The target is an acetyltransferase from Neisseriaceae.

Target sequence: MQTRIIPLAACPRHIEQLALALHAEWQDFAPWSEMEKIRAYYARCLDGGSLPLAWLAVDGENRLLGSAALKRHDIAELPQYEYWLGDVFVLPEARGRGVGARLIEYALQQAREMALPELYLYTPDVQAVYAKYGWREIETRRHNGEIVSVMRLRLGGREGEAV

Starting nanobody sequence, numbered sequentially: EVQLVESGGGVVQPGGSLRLSCAASGFTISKSLMSWVRQAPGKGPEWVSSIFRLGDVTMYADSVKGRFTISRDNSKNTLYLQMNSLRPEDTALYYCAKDSGFIDGRHRSSQGTLVTVSS

Backbone model:
Amino acid sequence: MQTRIIPLAACPRHIEQLALALHAEWQDFAPWSEMEKIRAYYARCLDGGSLPLAWLAVDGENRLLGSAALKRHDIAELPQYEYWLGDVFVLPEARGRGVGARLIEYALQQAREMALPELYLYTPDVQAVYAKYGWREIETRRHNGEIVSVMRLRLGGREGEAV
Amino acid sequence: EVQLVESGGGVVQPGGSLRLSCAASGFTISKSLMSWVRQAPGKGPEWVSSIFRLGDVTMYADSVKGRFTISRDNSKNTLYLQMNSLRPEDTALYYCAKDSGFIDGRHRSSQGTLVTVSS
Repeated sequence: MQTRIIPLAACPRHIEQLALALHAEWQDFAPWSEMEKIRAYYARCLDGGSLPLAWLAVDGENRLLGSAALKRHDIAELPQYEYWLGDVFVLPEARGRGVGARLIEYALQQAREMALPELYLYTPDVQAVYAKYGWREIETRRHNGEIVSVMRLRLGGREGEAV
Repeated sequence: EVQLVESGGGVVQPGGSLRLSCAASGFTISKSLMSWVRQAPGKGPEWVSSIFRLGDVTMYADSVKGRFTISRDNSKNTLYLQMNSLRPEDTALYYCAKDSGFIDGRHRSSQGTLVTVSS
């Protein structure tokens, strides 16, 4: 099966299917609990030029397989961590085919092209997947009713002068 | 550690029925999306069905809609697949999988349970 990564802005008609799938699976978590808020969030991803930005994985027939986003302050209680990889989601029927890896790798390429100094994420149970790309756990915390690892990946050759 | 053990497979004639079970340990099945996946000889894995963490929300591949039913019993930490009106093309190794929903990773047993549909 052929997988292509495209900007959400190239196929905004997939927003409804993406929102429905996220809501169905994750509605007990605040970001995904209300359909109108999900739709509004992805509409913000269409503006271009600033975060949040989202990308879709699609097959050779342009059917939705998954999505990922680069965003600011994915955990509002941690304002010190600015840039995040988040919303990495593969539709249940598309799992087990390497779609998630394609999305992660594409998002990393975009983050490097944007010269982001570092990239955070959180995960309750797939820390090892992200560790392969160089993410390292920096803390654990309760978020949306579960314990998650907060992980950091440093990007670029030199860090900024703020230490 | 996460463990998933499938059972209930066997040989059945076309039109028959089987009920597969998947006993889970090391995690609570009601807190994960759970799936059934099958692999026919010489083919890659094919997603069959999923049951979501919340409520009775279920999904099925088009090839099995109306014939298969996924369910779970949280008190036994066990996932089920009721397979009715079985066809020869349903012959496969069936296994269950725990999905995180954030990436393309599945945790599954290496064993599975074999279903053979033949006259």

All structures and effects described here are computed predictions, not measurements, and real binding may differ.

The first step combines F52Y, D104Y and R106Y in the binder and is disfavored by the calculation. In the starting design, Phe52 rests on target Ala24, Glu25 and Pro92. In the CDR3 loop, Asp104 hydrogen-bonds to the target backbone at Gly96, Gly98 and Val99, as Arg106 does at Pro92 and Arg95. The variant has no reliable pose, and no single tyrosine can be blamed.

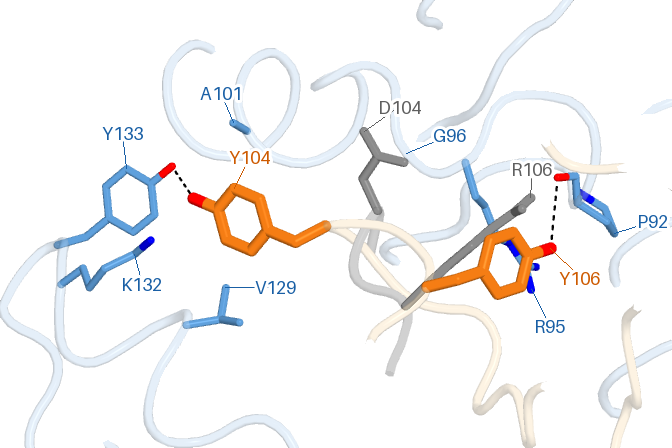
D104Y and R106Y near target Pro92, Arg95 and Gly96, with old side chains gray, new ones orange and target residues blue. Here and below, any dashes link polar atoms that lie close in one sampled model; the description keeps to bonds found in a majority of the models.

Next come R53L, S100Y and I103D, which the calculation disfavors. Binder Arg53, in CDR2, forms a salt bridge with target Asp28, Ser100 only grazes the target, and Ile103 lies against target Val88, Val126, Val129 and Tyr130. Removing a charge pair and putting a carboxylate on a nonpolar patch could both be costly, though the variant's placement is uncertain.

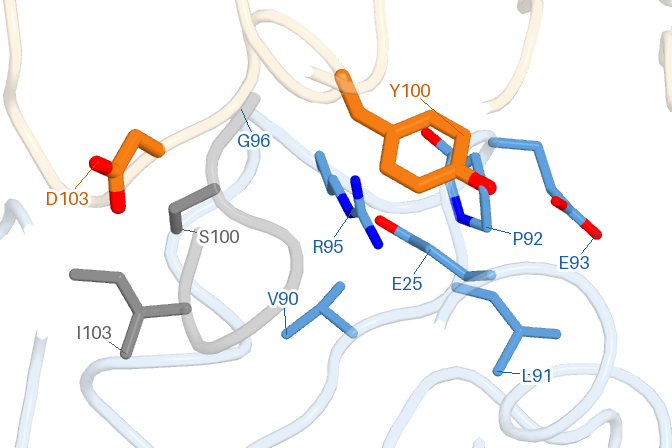
I103D and S100Y laid onto the earlier pose, with target Glu25, Val90, Pro92 and Arg95.

H107R, tried alone, is disfavored. Binder His107 has no consistent target partner and the arginine variant is not placed with confidence, so the contacts do not explain the result.

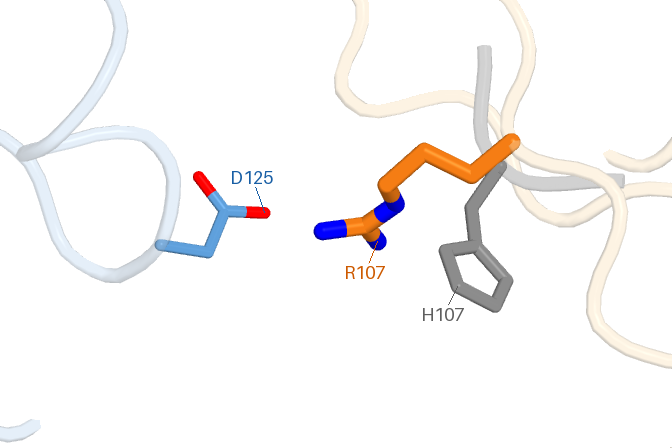
H107R with target Asp125.

The combination of S32Y, L54R and R106L is also disfavored. Binder Ser32, in CDR1, makes no lasting contact, whereas Leu54 lies against target Gln27 and Asp28. Leucine at 106 cannot reproduce arginine's side-chain hydrogen bonds, but without a dependable pose the cause remains open.

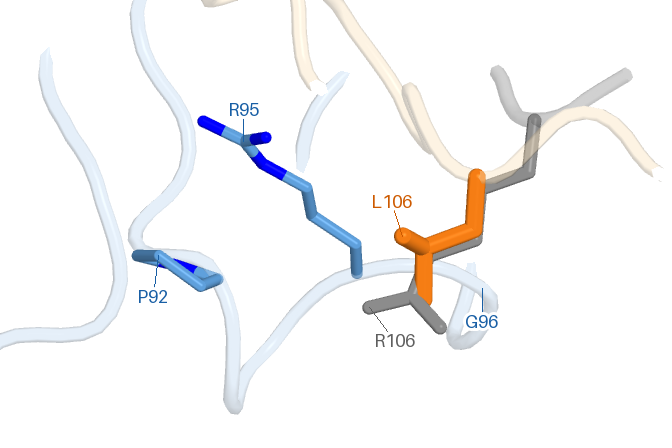
R106L with target Pro92, Arg95 and Gly96.

Pairing R53I with D104M gives a design that the calculation disfavors. Both changes put nonpolar side chains where the binder makes polar contacts, with target Asp28 and with the backbone around target Gly98, respectively. Either loss might account for the poorly defined complex.

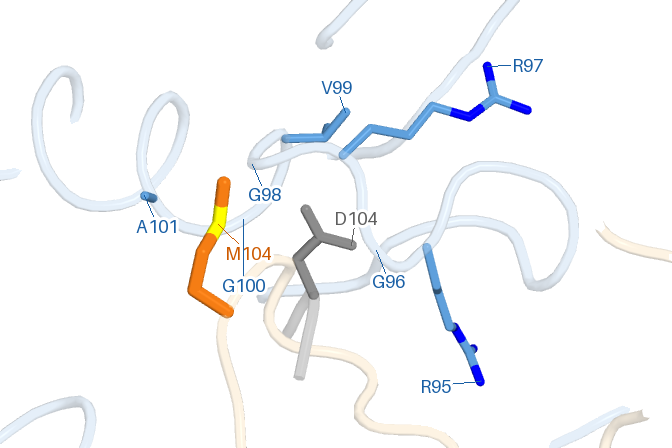
D104M laid onto the earlier pose, with target residues Arg95 to Ala101.

F52Y with R106E is disfavored relative to the starting design. The first change adds a hydroxyl to a ring lying against the target helix at Ala24 and Glu25. The second replaces a hydrogen-bond donor to the target backbone with an acceptor. No trustworthy pose emerges, and the two effects cannot be separated.

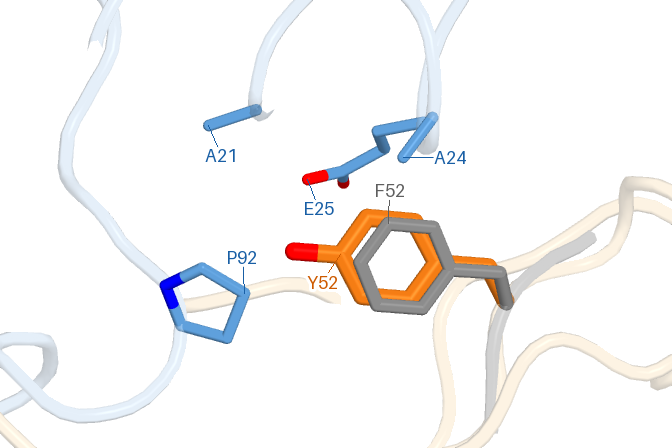
F52Y laid onto the earlier pose, with target Ala21, Ala24, Glu25 and Pro92.

The following step makes only D104S, and the calculation disfavors it, leaving the starting design as the running best. Binder Asp104 nestles against target Val90 and the glycine-rich stretch from Arg95 to Gly100. Backbone NH groups at the start of a helix often welcome a carboxylate, and serine is probably too short and lacks the charge to substitute. Its own contacts are unresolved.

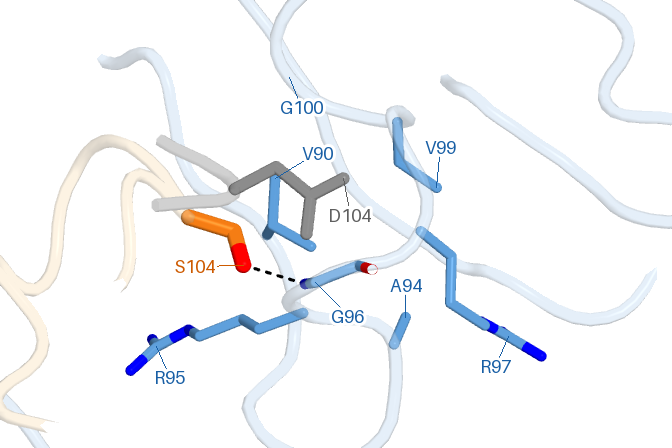
D104S with target Val90, Arg95, Gly96, Val99 and Gly100.

R106W on its own is favored by the calculation and becomes the running best. Binder Trp106 gives up arginine's hydrogen bonds to the backbone of target Pro92 and Arg95 but still lies against Arg95. A broad, neutral ring may suit that positive side chain better than a second positive charge does. Elsewhere, binder Ser50 gains contact with target Pro92, while binder Arg53 trades target Trp26 for Phe29 and adds a backbone hydrogen bond to Glu25.

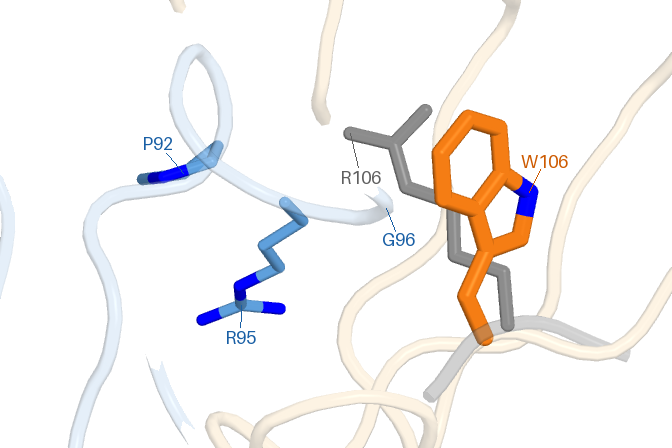
R106W with target Pro92, Arg95 and Gly96.

Added to this design, F102G is favored and is carried forward. Before the change, binder Phe102 leans on target Val88 and Val126; Gly102 instead makes a backbone-to-backbone hydrogen bond with target Val90. Binder Ile103 picks up target Val88 and a backbone hydrogen bond to Arg95 while losing Ile104, and binder Arg53 gains a salt bridge with target Glu25. Removing the ring plausibly lets the loop settle closer.

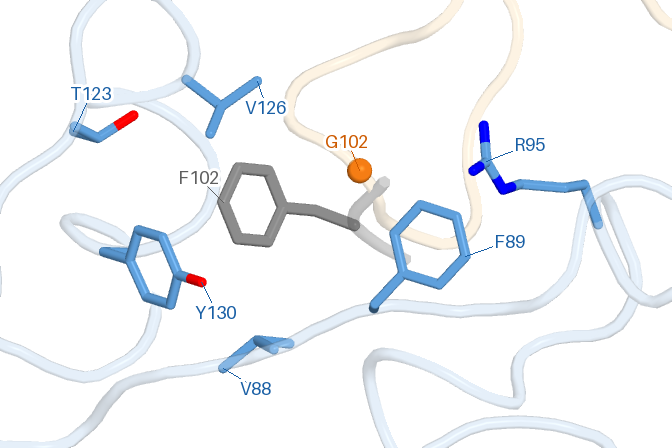
F102G with target Val88, Phe89, Arg95 and Val126.

With I103M, the design is strongly disfavored against the running best. Binder Ile103 sits on target Val88 and Val129, whereas the methionine variant finds no convincing pose. Nonpolar character alone seems insufficient here, perhaps because a flexible chain fills the site less well than a rigid one.

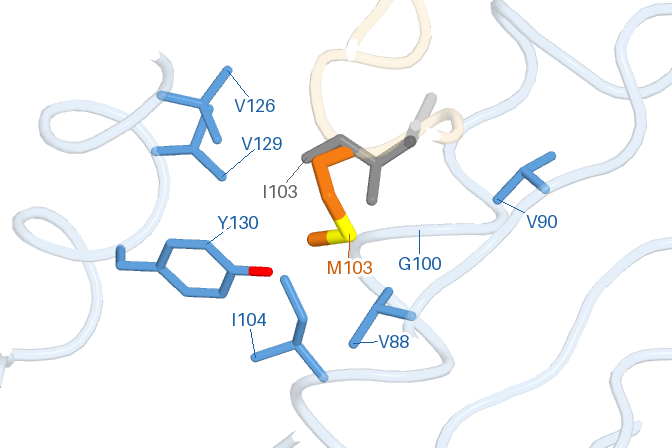
I103M with target Val88, Ile104, Val126 and Val129.

S35M and D104E are tried together, and the calculation disfavors them by a wide margin. Binder Ser35 only brushes target Pro92, while Asp104 hydrogen-bonds to the backbone of target Gly98 and Val99. Glutamate keeps the charge but may overshoot that site, or methionine may crowd Pro92. The modelled complex is too uncertain to tell.

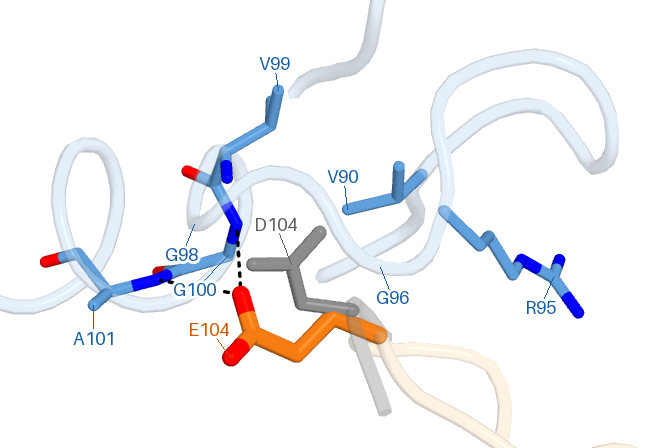
D104E with target Arg95, Gly96, Gly98, Val99 and Gly100.

R53L, now as a single change, is heavily disfavored. Binder Arg53 forms salt bridges with target Glu25 and Asp28, hydrogen-bonds with Glu25 and touches Phe29. Leucine offers neither charge nor a side-chain donor, and the pose becomes unreliable, suggesting that this acidic patch needs a positive partner.

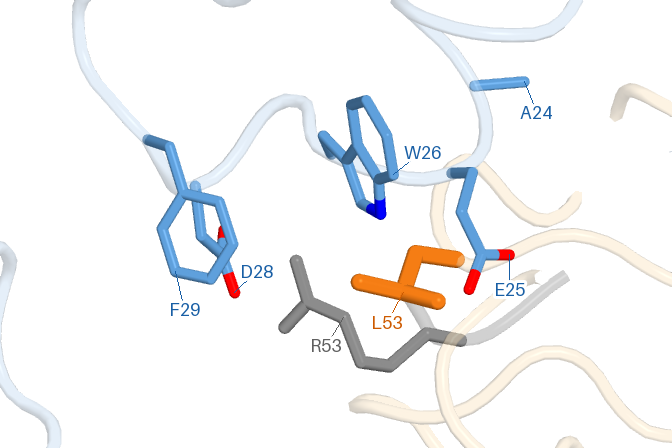
R53L with target Glu25, Asp28 and Phe29.

A step combining F52H, S100I and G102L is strongly disfavored by the calculation. Binder Phe52 covers target Ala21, Ala24, Glu25 and Pro92, Ser100 skims target Val126, and Gly102 bonds to the backbone of target Val90. A smaller, more polar ring at 52 or renewed bulk at 102 could be responsible, but no clear pose is available to distinguish among the changes.

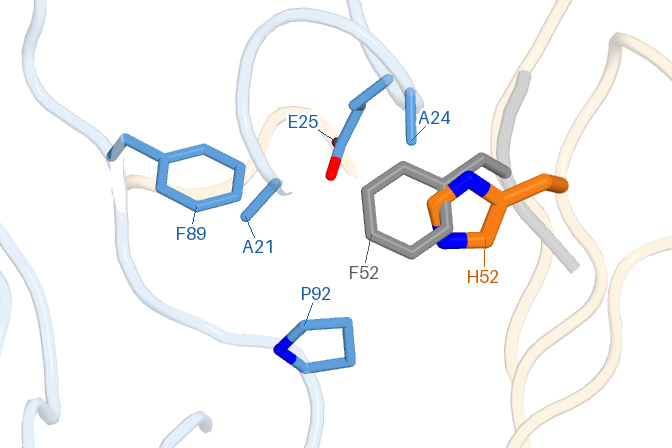
F52H with target Ala21, Ala24, Glu25 and Pro92.

G102A adds just a methyl group and is disfavored. Binder Ala102 keeps the bond to target Val90, touches Phe89 and makes a backbone hydrogen bond to Arg95. However, binder Leu33 loses target Glu25, Phe52 loses target Ala21, and the backbone of Arg53 no longer bonds to target Glu25. The local gains appear to come at the expense of the fit along that helix.

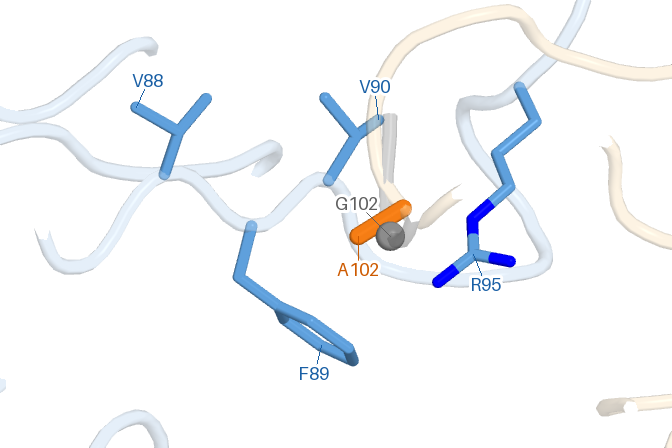
G102A with target Val88, Phe89, Val90 and Arg95.

The adjacent changes S100L and G101H are favored, and both enter the running best. The binder's serine and glycine scarcely reach the target, whereas Leu100 meets target Val126 and His101 meets target Pro124 and Val126. Binder Trp106 also gains target Pro92, although Ile103 loses its backbone bond to target Arg95. The pair probably helps by covering a loop that was little used.

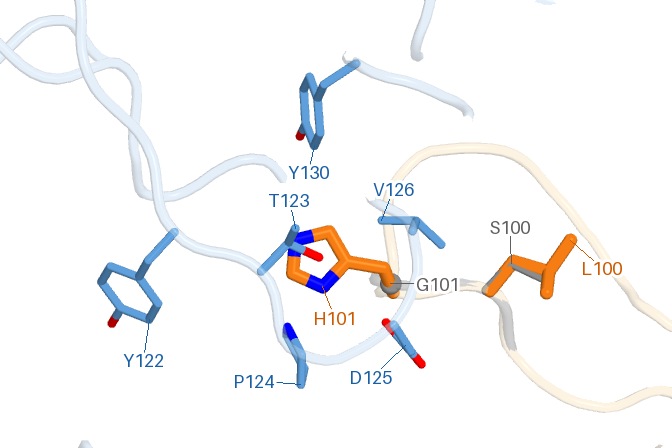
G101H and S100L with target Pro124, Asp125 and Val126.

R53K, L54K and I103W follow; the calculation favors the set, and all three are kept. Binder Lys53 retains the salt bridge with target Asp28 and the bond to the Glu25 backbone, but not arginine's other contacts. Lys54 touches target Gln27 and no longer Asp28. Trp103 keeps target Val88, Val126 and Val129, extends to Gly100 and Ile104, and restores the backbone bond to Arg95. Binder Leu100 and His101 gain target Asp125 and Glu146, respectively, while binder Leu33, Phe52 and Asp56 lose some contact. Fuller packing by the rigid indole is a plausible explanation, but no variant isolates it.

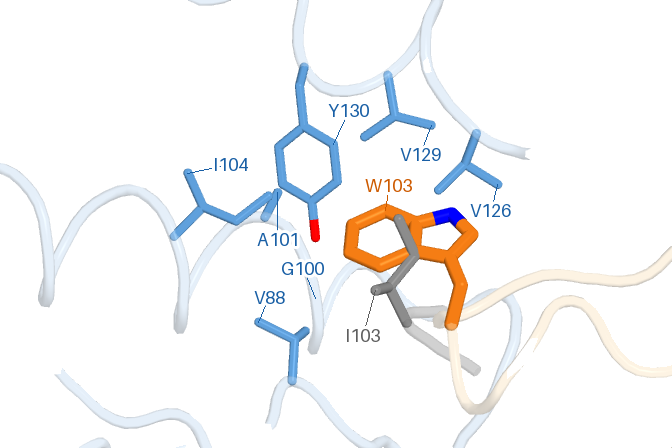
I103W with target Val88, Gly100, Ile104, Val126 and Val129.

K53N is disfavored, so lysine stays. Binder Asn53 only grazes target Ala24, Glu25 and Asp28, without lysine's salt bridge or hydrogen bond. As with leucine, the result suggests that charge and reach matter here, and polarity alone does not suffice.

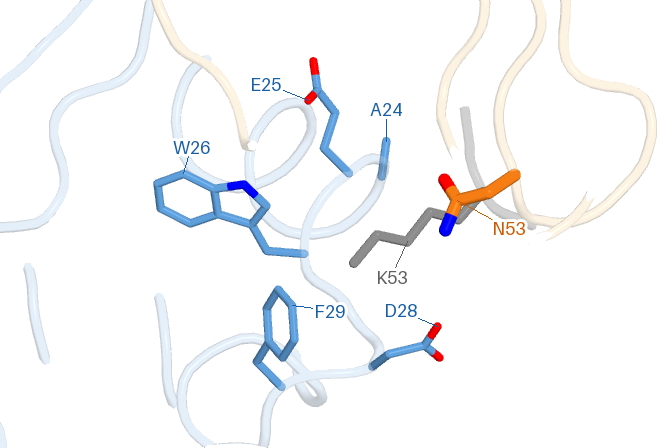
K53N with target Ala24, Glu25 and Asp28.

The best design overall carries R53K, L54K, S100L, G101H, F102G, I103W and R106W. The calculation strongly favors it over the start and predicts its interface with confidence.

Final sequence: EVQLVESGGGVVQPGGSLRLSCAASGFTISKSLMSWVRQAPGKGPEWVSSIFKKGDVTMYADSVKGRFTISRDNSKNTLYLQMNSLRPEDTALYYCAKDLHGWDGWHRSSQGTLVTVSS

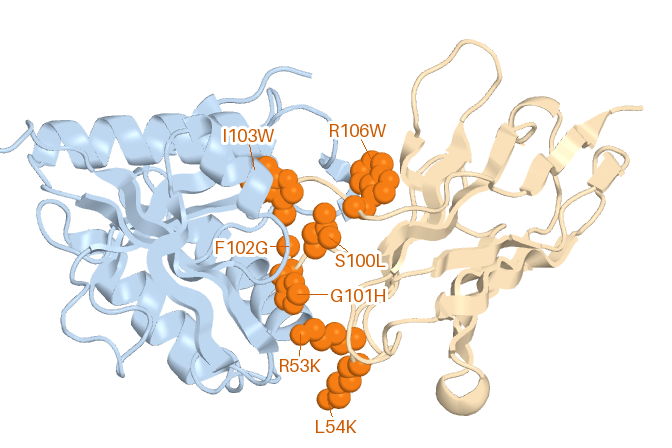
The final complex, with the target pale blue, the binder pale orange and side chains that differ from the start as orange spheres.

Against this target, the predictions favor a binder anchored by two charged side chains: a long, positive one at 53 facing target Glu25 and Asp28, and aspartate at 104 against the target backbone from Gly96 to Gly100. They also favor nonpolar packing, with phenylalanine at 52 on target Ala24 and Pro92, a rigid hydrophobic residue such as tryptophan at 103 among target Val88, Val126 and Val129, and tryptophan at 106 on target Arg95. Glycine is preferred at 102, where the binder backbone meets target Val90, and Leu100 with His101 extends the interface to the target loop from Pro124 to Val126. The changes to avoid are a neutral residue at 53, a side chain at 102, methionine at 103, replacement of Asp104 and arginine at 107. The evidence against an acid at 103, or against replacing Phe52, comes only from combined changes.